# Nanobody design review: site-specific DNA-methyltransferase

The target was a site-specific DNA-methyltransferase (adenine-specific) from Pasteurellaceae.

Target sequence: MDFEKKFTALFKSIAPQYRRSEVFYDFITIFALEFYLIIYGAQADESLRQRYQTAGEHYNEDEKQALSRLFNIIVEALEHKTYDFLGSVFMSLDLGDQYKAQYFTPSHIAHLMAAVTLSDCHSLIKKRGFLTLQEPTCGSGVMIIEAYNYLREEDFNPQQQMWAQARDLDFTAALMCYIQMTLLHIPGEVIIGNTLKDEVNYHLYTPAHIMGNWNKKLESADSYTEAEYQVIEPEPVEEPPLDIDWENEPMFY

Starting nanobody, numbered sequentially like the target: QVQLVESGGGLVQPGGSLRLSCAASGSIIGLSEMGWYRQAPGKQRELVAHIGFLDVTDYADSVKGRFTISRDNAKNTVYLQMNSLKPEDTAVYYCNEKVRRALARLSGGPEPYDSWGQGTQVTVSS

All structures and binding effects were predicted by computation, and none was measured.

## The CDR loops and the target helices

The first candidate, A102S with L103I and S107L, came out far behind the starting nanobody in the prediction. In CDR3, Ala102 had rested against target Leu78 and Glu79, and Leu103 against target Leu183, while Ser107 had only grazed the surface. The candidate could not be placed reliably, so its contacts offered no explanation.

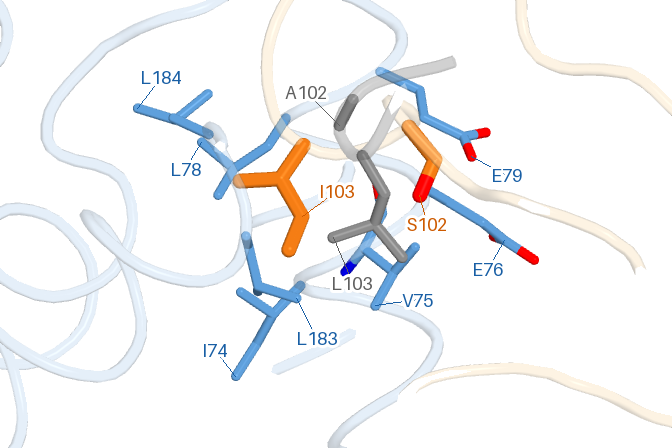
L103I and A102S near target Leu78, Glu79 and Leu183, with old side chains gray, new ones orange and target residues blue. Each close-up shows one of several predicted models, with close polar atoms joined by dashes; the text counts only contacts that most of the models share.

L54D with R100Y was predicted to bind much worse. Binder Leu54 had packed against target Ile30, Phe31 and Lys64, and binder Arg100 had formed a salt bridge with target Glu79. No dependable complex emerged. A carboxylate in a largely hydrophobic site or the lost positive charge could have been responsible.

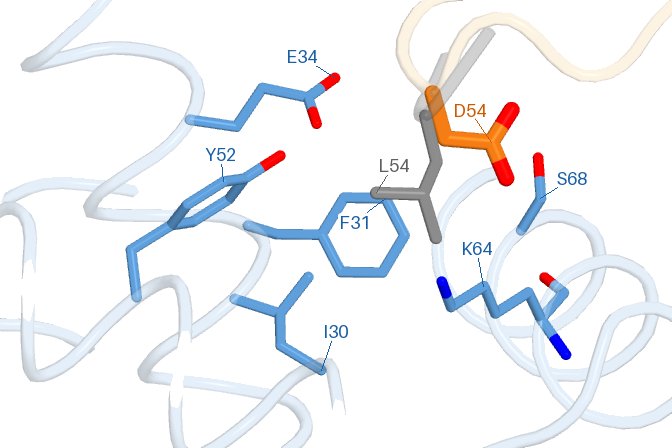
L54D near target Ile30, Phe31, Glu34 and Lys64.

Pairing G26L with L31H lowered predicted affinity sharply. In CDR1, Gly26 had hardly reached target Met211, whereas Leu31 had lain against target Phe35 and Pro207. Polar histidine may have suited that nonpolar patch poorly, although the new binding mode was uncertain.

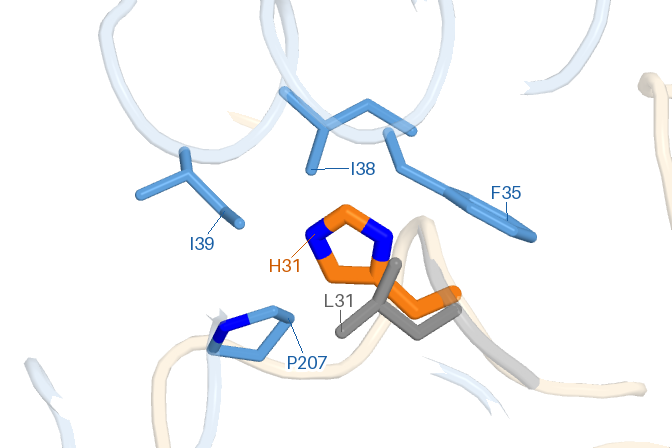
L31H near target Phe35, Ile38, Ile39 and Pro207.

## Around target Phe35 and Phe71

With F53N and R101S, the modelled interaction got weaker. Phe53 in CDR2 had packed against target Phe35 and Phe71, and Arg101 in CDR3 against target Glu79; their smaller, polar replacements only brushed the target. The nanobody shifted, gaining contacts that included target Ile38 but losing its packing with target Pro207 and Met211.

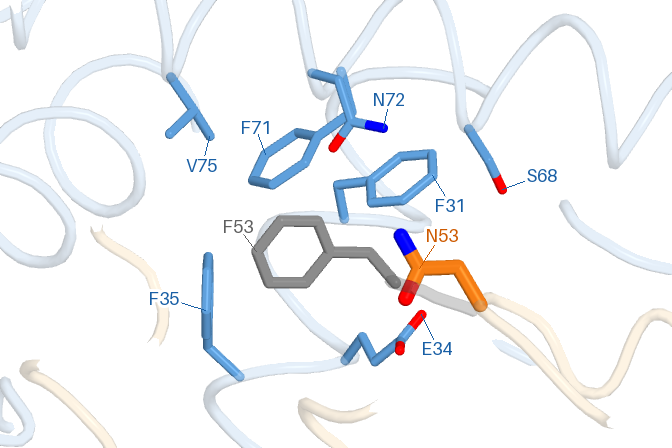
F53N among target Phe31, Phe35, Ser68 and Phe71.

The combination of G26L, F53S and R100K was expected to hurt greatly. No convincing arrangement was found for it. Serine removed the binder's ring from between target Phe35 and Phe71, while lysine kept the charge that had paired with target Glu79 but altered its geometry. Their effects could not be separated from each other or from G26L.

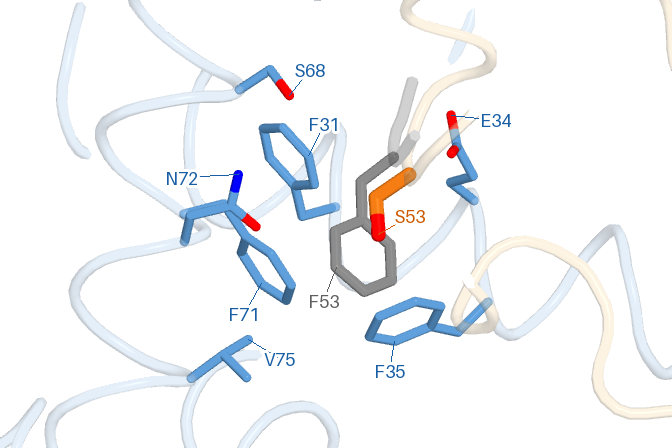
F53S near target Phe31, Phe35 and Phe71.

A candidate carrying F53I, L103Q and S107V was predicted to bind worse. In a shifted complex, binder Ile53 met target Phe31 and Phe71 but no longer Phe35. Binder Gln103 traded packing against target Leu183 for a backbone hydrogen bond to Gln159, and binder Val107 stayed peripheral. An aliphatic side chain may have been an incomplete substitute for the ring, though F53I was not tested alone.

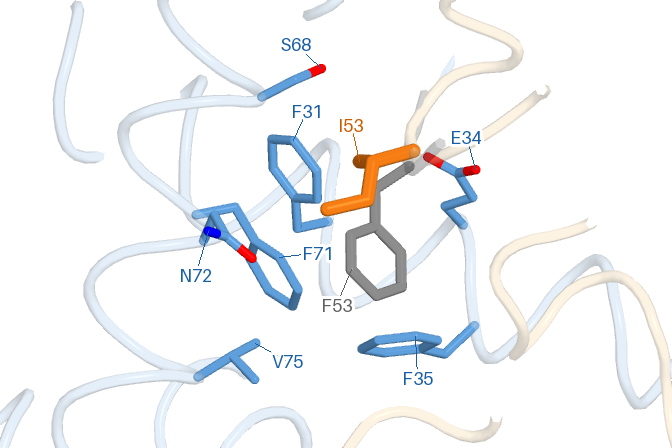
F53I among target Phe31, Phe35 and Phe71.

## The patches at target Pro207 and Leu183

L31V, E33D and R100P together fell far behind in the prediction, with no trustworthy placement. Valine shortened the side chain that had reached target Phe35 and Pro207, while binder Glu33 had scarcely touched target Asn72. Proline could not form the salt bridge with target Glu79 and may also have distorted CDR3.

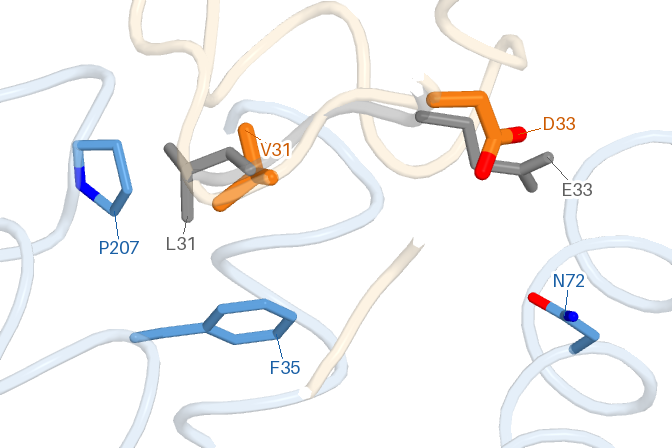
L31V and E33D near target Phe35, Asn72 and Pro207.

Predicted affinity was much lower for G30K, L31A and R101K. Binder Gly30 had skimmed target Ile38, so lysine may have crowded that spot, and alanine removed most of the side chain facing target Phe35 and Pro207. R101K preserved the charge beside target Glu79. The complex was too uncertain to check these inferences.

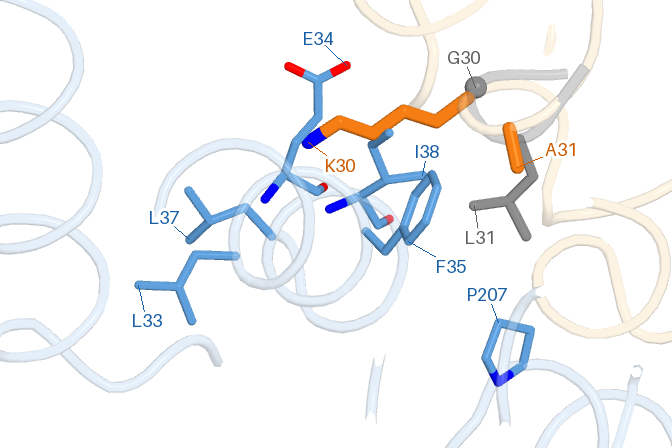
G30K and L31A near target Phe35, Ile38 and Pro207.

L103A alone was predicted to bind better and replaced the starting design as the parent sequence. Where leucine had packed against target Leu183, alanine made only glancing contact with target Tyr148, Gln159, Leu183 and Leu184. Elsewhere, binder Leu31 gained packing with target Ile38. Less bulk in CDR3 may have let the nanobody settle more comfortably.

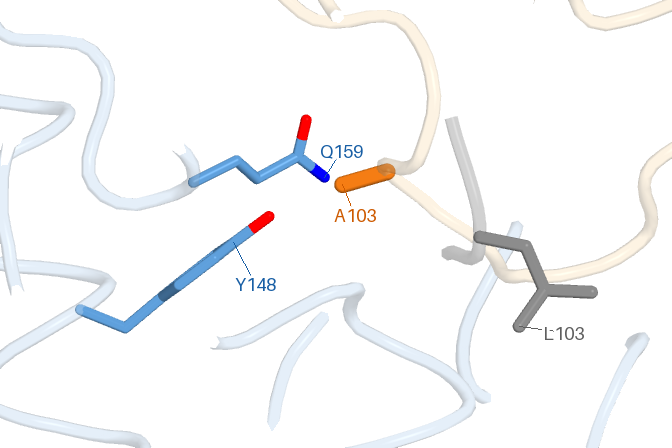
L103A near target Tyr148 and Gln159.

L31Y made the modelled interaction far weaker than that of the new parent sequence. Tyrosine kept leucine's contacts with target Phe35, Ile38 and Pro207, added Ile39 and hydrogen-bonded to the Phe35 backbone, so the local contacts did not explain the drop. However, target Ser68 lost its hydrogen bond with the binder's Phe53 backbone and its packing with binder Val56. The larger ring may have been accommodated at CDR2's expense.

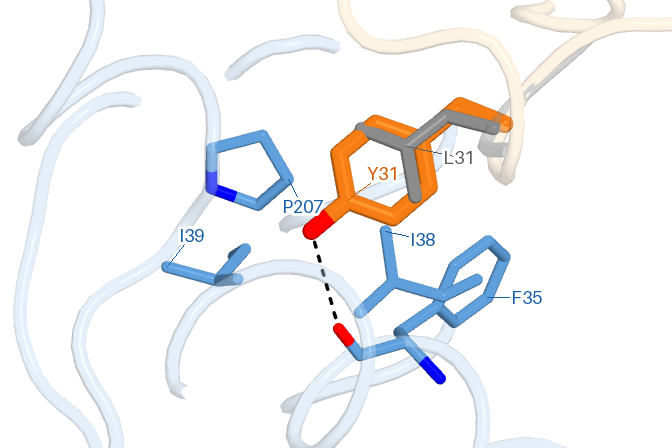
L31Y among target Phe35, Ile38, Ile39 and Pro207.

## CDR2 and its neighbouring loops

L54W with R101F came out ahead in the prediction, and both mutations were carried forward. Binder Trp54 retained packing with target Ile30 and Phe31 and the backbone hydrogen bond to Glu34, while extending to target Gly56, Lys64 and Leu67. Binder Phe101 lay against target Thr182 and His185, where arginine had made little contact. The broad indole plausibly filled its site more fully, but either mutation could have contributed.

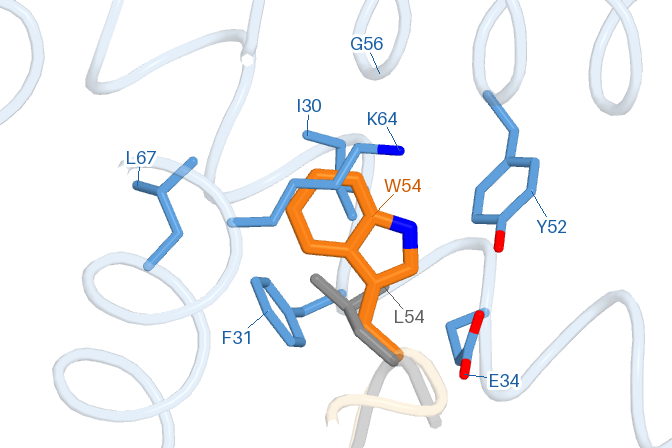
L54W among target Ile30, Phe31, Gly56, Lys64 and Leu67.

Combining the reversions W54L and F101R with G109Y lowered predicted affinity. Binder Leu54 gave up target Gly56, Lys64 and Leu67, and binder Arg101 kept target His185 but not Thr182. Tyr109, replacing a barely engaged CDR3 glycine, also reached target His185, apparently without making up the difference.

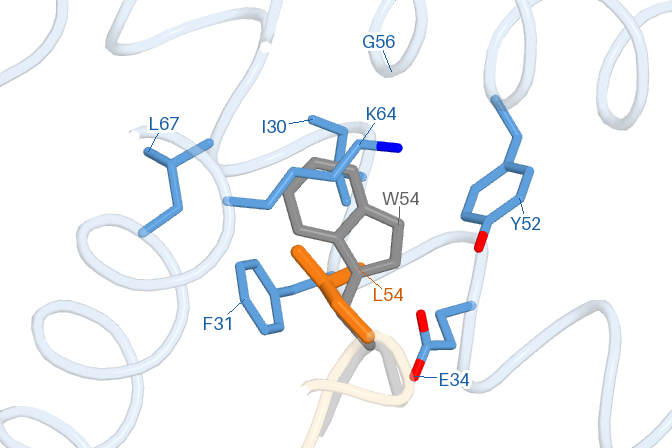
W54L among target Ile30, Phe31, Gly56, Lys64 and Leu67.

T57S, F101R and Y113E were together expected to help, and this candidate became the parent sequence. Binder Arg101 left target Thr182 and His185 to pack against Glu79 and hydrogen-bond to it through its own backbone. Binder Ser57 lost threonine's backbone hydrogen bond to target Gln65, and binder position 113 had no lasting contact before or after.

As the nanobody moved, its Phe53 gained target Asn72, its Ala103 target His185 and its Arg105 target Glu79. Meanwhile, binder Arg100 lost target Val75 and the salt bridge, and binder Leu31 lost target Ile38. The predicted gain may have come from this rearrangement, with no single mutation identifiable as the cause.

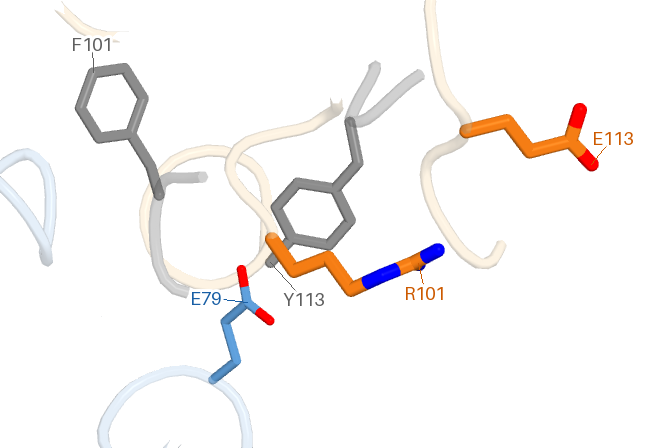
F101R and Y113E, shown with target Glu79.

Adding G26I and S57I gave a candidate predicted to bind far worse. Like the residues they replaced, the isoleucines only grazed target Met211 and Gln65, respectively. The nanobody shifted, separating its Ala103 from target His185 and its Arg105 from target Glu79, which suggested an indirect cost in CDR3.

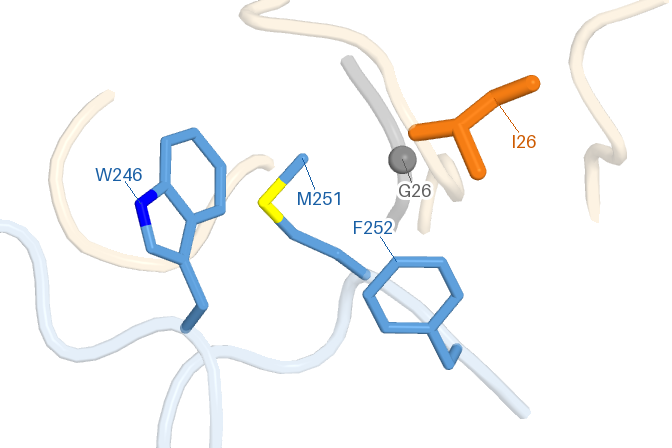
G26I near target Trp246, Met251 and Phe252.

## The whole interface

The best design carried L54W, T57S, L103A and Y113E. It was predicted to bind far better than the starting nanobody, with a confidently modelled interface.

Final sequence: QVQLVESGGGLVQPGGSLRLSCAASGSIIGLSEMGWYRQAPGKQRELVAHIGFWDVSDYADSVKGRFTISRDNAKNTVYLQMNSLKPEDTAVYYCNEKVRRAAARLSGGPEPEDSWGQGTQVTVSS

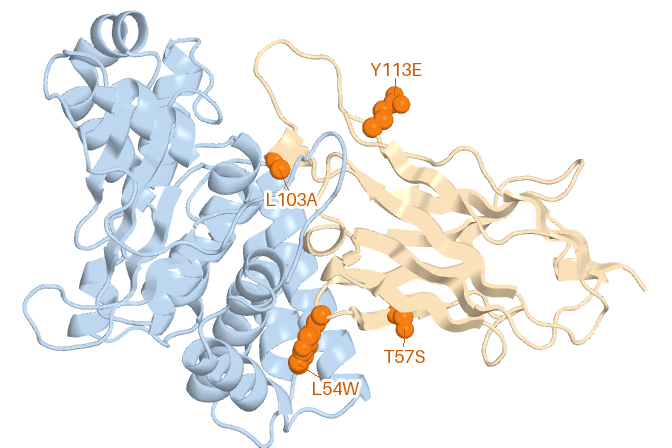
The final complex, with the target pale blue, the binder pale orange and side chains changed from the start as orange spheres.

The predictions favored aromatic residues in CDR2: Phe53 against target Phe31, Phe35 and Phe71, and Trp54 spanning target Ile30 to Leu67, with backbone hydrogen bonds to target Ser68 and Glu34, respectively. In CDR1 they favored a medium-sized hydrophobic residue, Leu31, against target Phe35 and Pro207. Binder Ile28, never varied, covered target Met211 and Trp246.

In CDR3 they favored a small residue at 103, whose backbone bonded to target Gln159 and Leu183, with binder Arg101, Ala102 and Arg105 gathered around target Glu79.

The clearest thing to avoid was tyrosine at binder position 31. Smaller or polar residues there, aspartate at 54, bulky residues at 26 and replacements of Phe53 or Arg100 were also disfavored, but only in combination with other mutations, so those cautions were less certain.